The target was a MerR family transcriptional regulator from Comamonadaceae: MVYTLRPVRAASSPMRRRSVYTIRWYEAQGLLPLVPRQSGQRVYSRRHLEWLELMEHLRGSGMPVAQLREYTRLAQQGGATLLPTLAVLTAHKALVEERLAQWQEALAIVEGKIAFYRGWIDTGRRPAPIHGETRLTRPRPATRTAPRPR

The starting design was a 92-residue minibinder: GGEEARKAQEEFAYGLLRIALKYARDAKKPSLKVQKQLLSYFEEGLKAMRKLVRENKGKSDKEVAKMLRKLAKKYKKKMNKAIEKDRKKRAA

The predicted pose of the binder on its target:
């Protein structure tokens, strides 16, 4: 079953939450499928809104505009371009997975520092270093202050 | 911190992607077999990129970036070789 695009006025409720300038920017970048006109006005369908939302998510997760444009072009060609379309998304997935891994590692480090300081607060004693942690955050020894008399 | 390694990961992924997309765009009738082979090398390359990053967390960004560029060269060569073989077959 082929879905026929139906006209949707640009001022429809979902489109009103995005500025007209934002929607037109995506169109100008080649990030929207063909937008038909009726009586000289652009008519955005439900599929245009769904595509725009996808573009916003992909862009927000770091996909460059050049790749967004290529993905849009390929996707609109349907079954003839399935493999290169998949390749574009596969590249993005791998890069997003690397960013996620970096954030997970950063979170684990922060959680460890929080636990260190909560333990110090709860016991009144500085906890021992764990797993060979560096001492970059360690206070300077009192005797290392430049020549200040006591 | 991490910017050079992050940029090298993007260059890796998009550099390999560019080869696959160029074949699909430039070939008169892109071979499904060749596109599947390129996708296979591409996916293998992405997995290798991720493994390299994971296994070398203790190295500097510059060193990791250099290793990624060498790894990318290996997979680009595999992909380009497949494209060239198809080009020669079509010219015959």
């Amino acid at each position: 079953m082929v879905y026929t695009l139906r006209p949707v006025r640009a001022a429809s409720s979902p489109m009103r939450r995005r500025s007209v300038y934002t929607i037109r920017w995506y169109e100008a970048q080649g990030l929207l499928p063909l937008v038909p006109r009726q009586s000289g006005q652009r008519v955005y369908s439900r599929r245009h809104l769904e595509w725009l939302e996808l573009m916003e998510h992909l862009r927000g997760s770091g996909m460059p505009v050049a790749q967004l444009r290529e993905y849009t072009r390929l996707a609109q060609q349907g079954g003839a371009t399935l493999l290169p379309t998949l390749a574009v998304l596969t590249a993005h997935k791998a890069l997003v997975e690397e960013r996620l891994a970096q954030w997970q590692e950063a979170l684990a480090i922060v959680e460890g520092k929080i636990a260190f300081y909560r333990g110090w607060i709860d016991t009144g004693r500085r906890p021992a270093p764990i797993h060979g942690e560096t001492r970059l955050t360690r206070p300077r020894p009192a005797t290392r202050t430049a020549p200040r008399p006591r | 911190g991490g910017e050079e390694a992050r940029k090298a990961q993007e260059e890796f992924a998009y550099g390999l992607l560019r080869i696959a997309l160029k074949y699909a765009r430039d070939a008169k009738k892109p071979s499904l077999k060749v596109q599947k082979q390129l996708l296979s090398y591409f996916e293998e390359g992405l997995k290798a990129m991720r493994k390299l990053v994971r296994e070398n967390k203790g190295k500097s960004d510059k060193e990791v970036a250099k290793m990624l560029r060498k790894l990318a060269k290996k997979y680009k060569k595999k992909m380009n070789k497949a494209i060239e073989k198809d080009r020669k077959k079509r010219a015959a």

The site was mostly helical. Target L83, P84, A87, V88, A91 and L95 formed a nonpolar strip, with E70 and R73 at one edge and E97, E98 and R99 toward the other. The binder laid its first two helices along this strip, with salt bridges from its R25 to target E70, its R50 to target E97 and E98, and its loop residue K57 to target E105.

Every structure and binding verdict here was computed, not measured. Each mutant was built on and compared with the best design so far, which I'll call the reference.

The first swap was A24→E in helix 1, where alanine had rested against target P84. The resulting mutant was predicted to bind more tightly than the starting design and became the reference. The glutamate kept that contact, reached target L74 and formed a salt bridge with target R73. That pairing probably outweighed the cost of sitting near the negative charge of target E70.

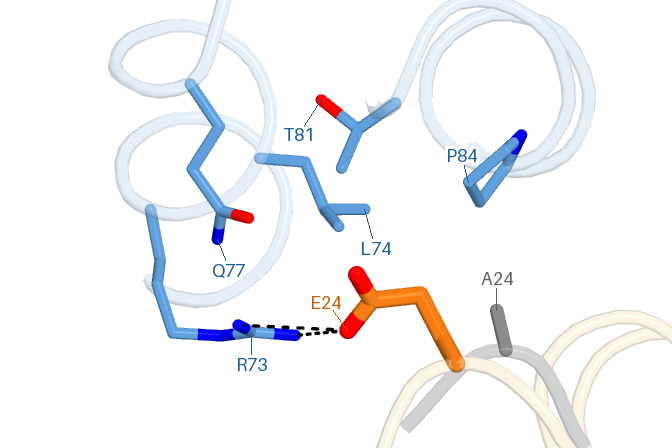
A24→E, with the old side chain in gray, the new one in orange, and target R73, L74, Q77, T81 and P84 in blue. The close-ups each come from a single predicted structure, whose polar contacts are dashed; only those that persist from model to model count as bonds in the text.

G1→S/F42→Q changed the binder's first residue, which had grazed target Q102, and a helix 2 phenylalanine that had covered target A87, T90 and A91. This mutant was expected to bind more tightly than the reference, and both swaps were kept. The serine still only grazed target Q102, while the glutamine touched target A87 and T90 and hydrogen-bonded to the A87 backbone. Binder L17 picked up target A91, and binder L39 reached target L83. The hydrogen bond seemed the likeliest explanation, but neither swap was tested alone.

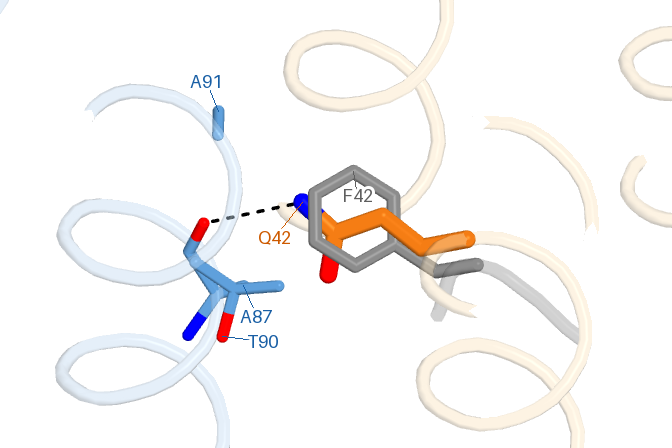
F42→Q beside target A87, T90 and A91.

R50→K replaced the helix 2 arginine that had bridged target E97 and E98. Its computed effect on binding was about neutral, so arginine stayed. The lysine kept the salt bridge to target E97 and lay against E98 without pairing with it. A positive charge near this acidic pair may have been enough.

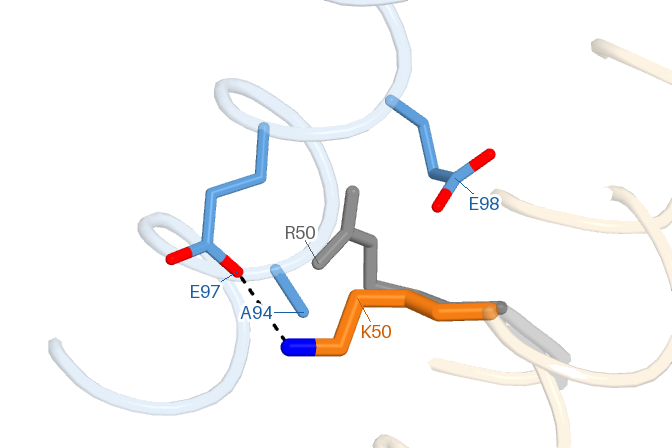
R50→K beside target A94, E97 and E98.

M49→H altered a helix 2 methionine that had only brushed target A94 and E98. Relative to the reference, it made a far poorer predicted binder and was dropped. The histidine found no lasting target contact. Some contacts appeared elsewhere, including a backbone hydrogen bond from binder G2 to target Q102, but the salt bridges from binder E10 to target R99 and binder R50 to target E98 disappeared. The methionine may have helped position the helices in a way a polar ring could not.

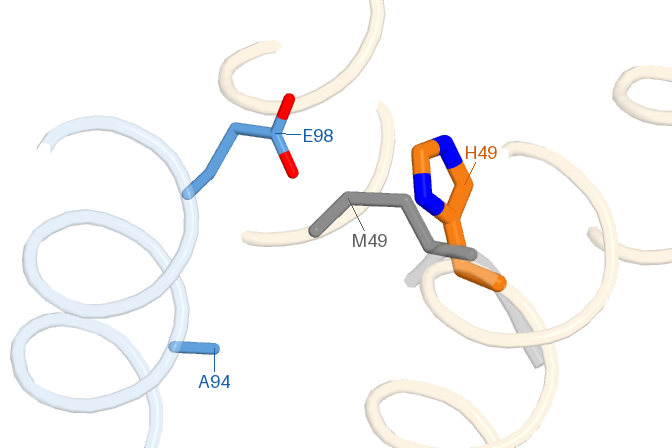
M49→H near target A94 and E98.

L21→Y changed a helix 1 leucine that had leaned on target P84. The model estimated that binding was essentially unchanged, and the reference stood. The tyrosine kept target P84, reached L74 and hydrogen-bonded to E70, while binder E24 met target T81. The contacts did not explain why these additions brought no gain.

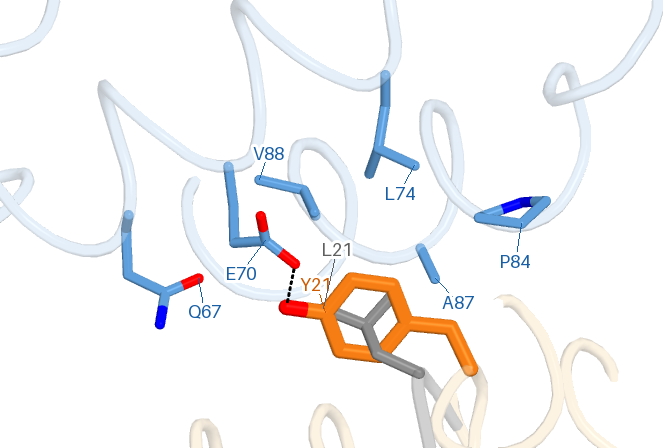
L21→Y among target Q67, E70, L74, P84, A87 and V88.

In L17→W/Q35→I, the helix 1 leucine had sat on target A87, V88 and A91, and the helix 2 glutamine had skimmed target L83. The modelled interface was plausibly less stable afterward, so neither swap was kept. The tryptophan spread over target Q67, E70, P84, A87 and V88, hydrogen-bonding to the P84 backbone, and the isoleucine settled on target L83. Binder Y14 gained a hydrogen bond to target H92, but binder E24 lost its salt bridge to target R73 and its contact with L74. The bulky ring may have disturbed that edge, though the isoleucine's part could not be separated out.

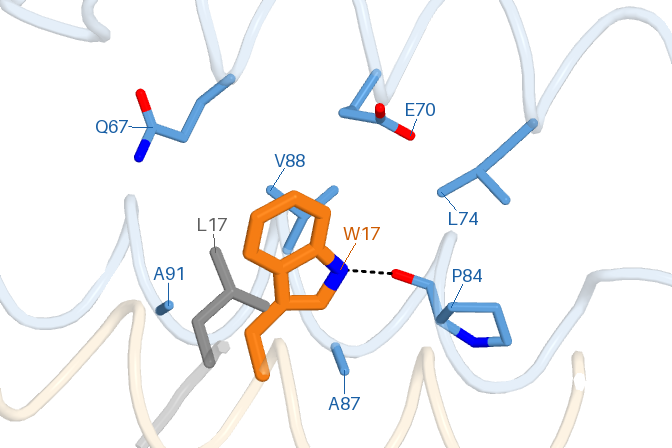
L17→W among target Q67, E70, L74, P84, A87, V88 and A91.

A20→I enlarged a helix 1 alanine that had hardly reached target A87. The result was a tighter predicted binder, which became the new reference. The isoleucine sat against target A87, and binder L32 met target L83, although binder L21 left target P84 and binder E24 left target L74. The larger nonpolar side chain probably filled space above the target's small alanine.

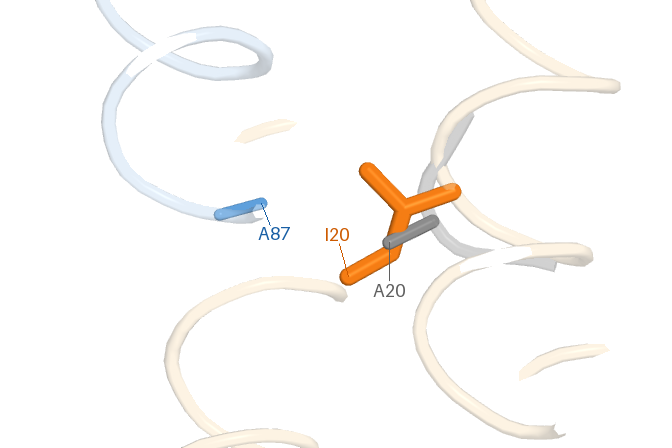
A20→I opposite target A87.

E43→N removed a charge from helix 2, where glutamate had made marginal contact with target T90. The mutant was expected to bind about as tightly as the reference and was set aside. The asparagine was equally peripheral, suggesting that neither residue contributed much.

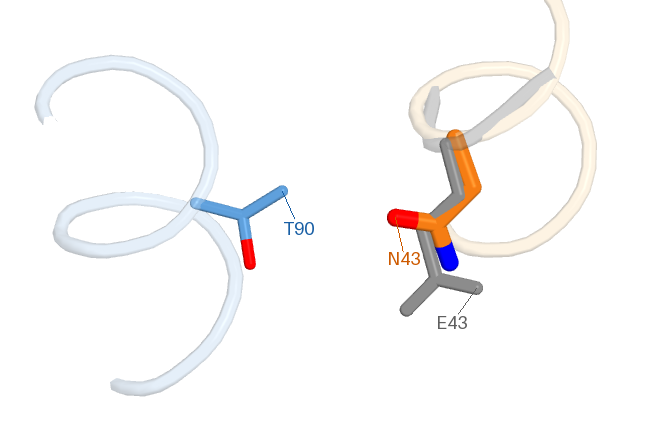
E43→N near target T90.

R50→K came up again, now with binder I20 present and the arginine still paired with target E97 and E98. The predicted effect was again neutral, and arginine was retained. The lysine held only the bridge to target E97, which supported the idea that one bridge could suffice here.

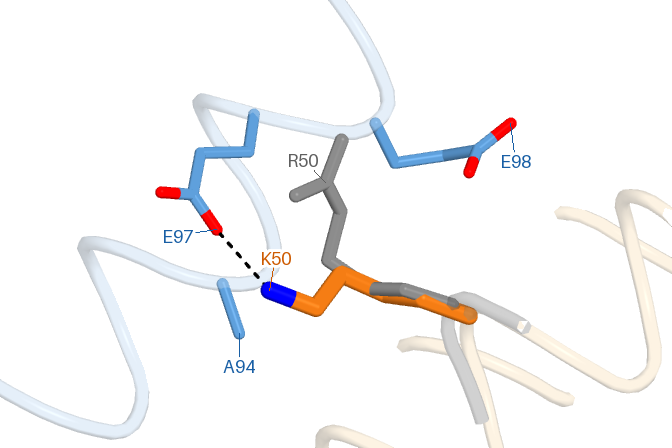
R50→K on the updated reference, with target A94, E97 and E98.

S1→L/Q35→P replaced a terminal serine with no stable target partner and a helix 2 glutamine that by then rested on target L83. Relative to the reference, the pair gave an equivalent predicted binder and was not adopted. The leucine brushed target Q102, and the proline kept target L83. Among other shifts, binder Q9 gained a hydrogen bond to target E98, while binder L21 lost target V88. Proline usually strains a helix, so any cost here was presumably small or offset.

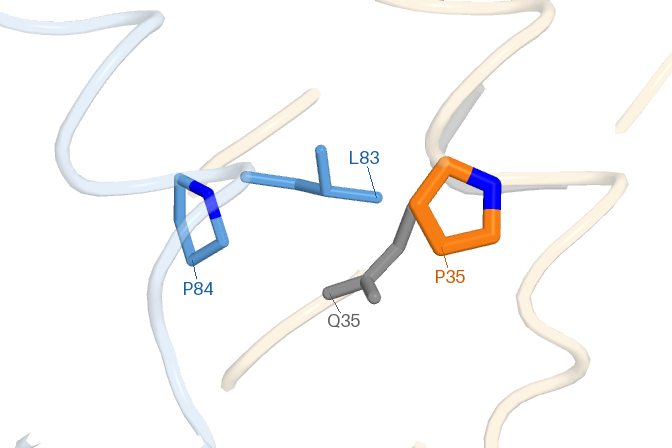
Q35→P beside target L83 and P84.

S1→Y put a ring in place of that same unengaged serine. The model estimated no real change in binding, so serine stayed. The tyrosine did lie against target Q102, but a contact from a presumably mobile chain end may have been worth little.

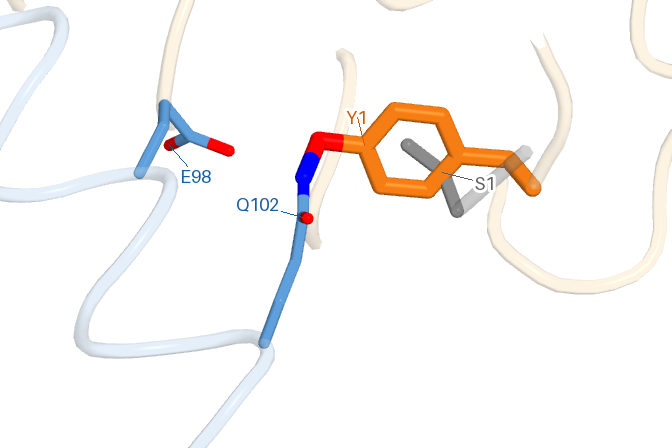
S1→Y near target E98 and Q102.

S1→T added just a methyl group to the free serine. The modelled interface was plausibly as stable as before, and the reference was unchanged. The threonine only skimmed target Q102, consistent with a position on the fringe of the site.

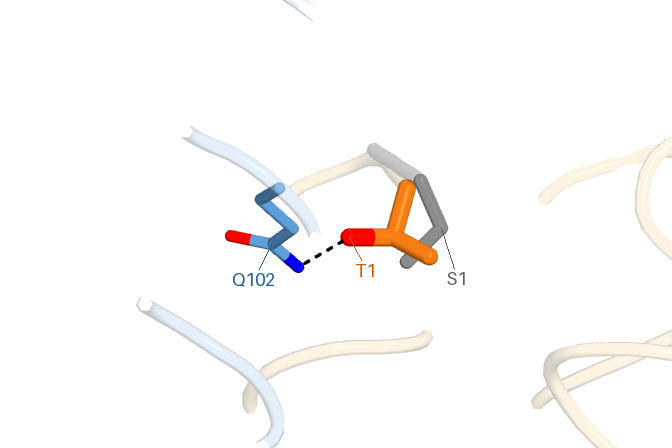
S1→T near target Q102.

A13→F/I20→L changed two helix 1 residues, an alanine against target L95 and an isoleucine against target A87. The resulting mutant was predicted to bind far more loosely than the reference and was discarded. The phenylalanine touched target A94 and L95, and the leucine kept target A87. However, binder E10 and Y14 both lost target L95, and binder L21 lost target E70. A ring in an alanine-sized space may have wedged the helix away, although the change in branching at position 20 could also have mattered.

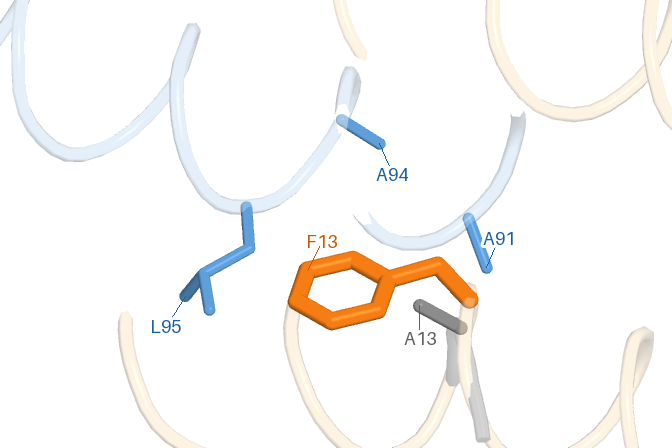
A13→F against target A91, A94 and L95.

In Q9→L/L32→F, the helix 1 glutamine had lightly touched target L95, E98 and Q102, and the helix 2 leucine had sat on target L83. The mutant was expected to bind about as tightly as the reference, and neither swap was carried forward. The new leucine met target E98, while the phenylalanine and binder K36 both contacted target L83. Extra nonpolar surface at these edges apparently bought little.

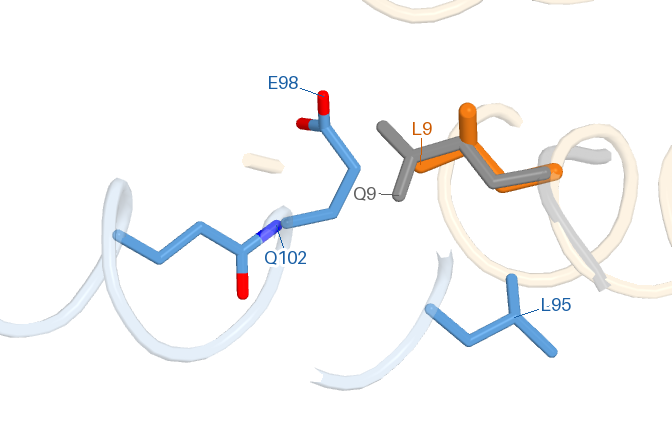
Q9→L near target L95, E98 and Q102.

L46→V shortened a helix 2 leucine that had spanned target T90 and A94. The computed effect was roughly neutral, and leucine stayed. The valine held only target A94, suggesting that this position's contact with T90 was dispensable.

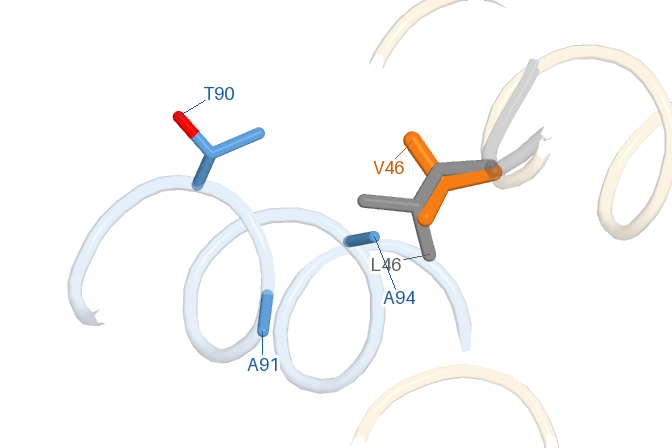
L46→V beside target T90, A91 and A94.

The best design overall carried G1→S/A20→I/A24→E/F42→Q: SGEEARKAQEEFAYGLLRIILKYERDAKKPSLKVQKQLLSYQEEGLKAMRKLVRENKGKSDKEVAKMLRKLAKKYKKKMNKAIEKDRKKRAA

Its interface was modelled with confidence, and it was predicted to bind far better than the starting design.

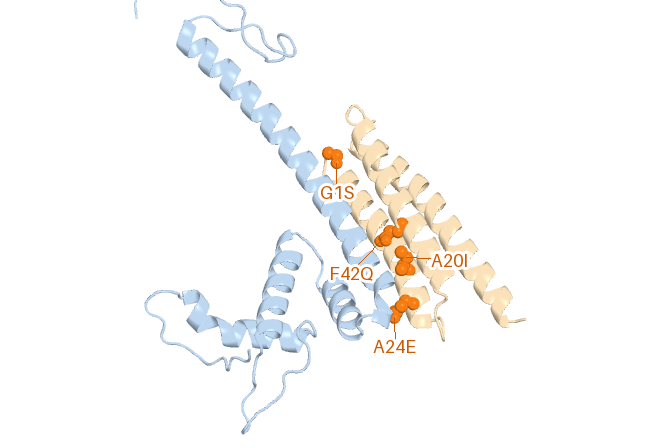
The whole final complex, with the target in pale blue, the binder in pale orange, and side chains that differ from the start as orange spheres.

For anyone designing against this site, the predictions favored a nonpolar center with charged edges. Binder A13 and Y14 covered target L95, and binder L17, I20 and L21 covered the patch around target A87 and V88. From helix 2, binder L32, L39 and L46 followed the strip from target L83 to A94. The individually supported gains were isoleucine at binder position 20 and glutamate at 24, opposite target R73. Glutamine at 42 offered a hydrogen bond to the target backbone, though it arrived together with serine at 1. At binder position 50, either arginine or lysine suited the target's acidic pair.

The predictions disfavored histidine in place of binder M49, despite its slight direct contact, and both double mutants that put a large aromatic at binder position 13 or 17. Swaps at the fringe mostly made little difference. Added contacts alone were a poor guide, since each mutant with weaker predicted binding gained some while losing established salt bridges or packing elsewhere.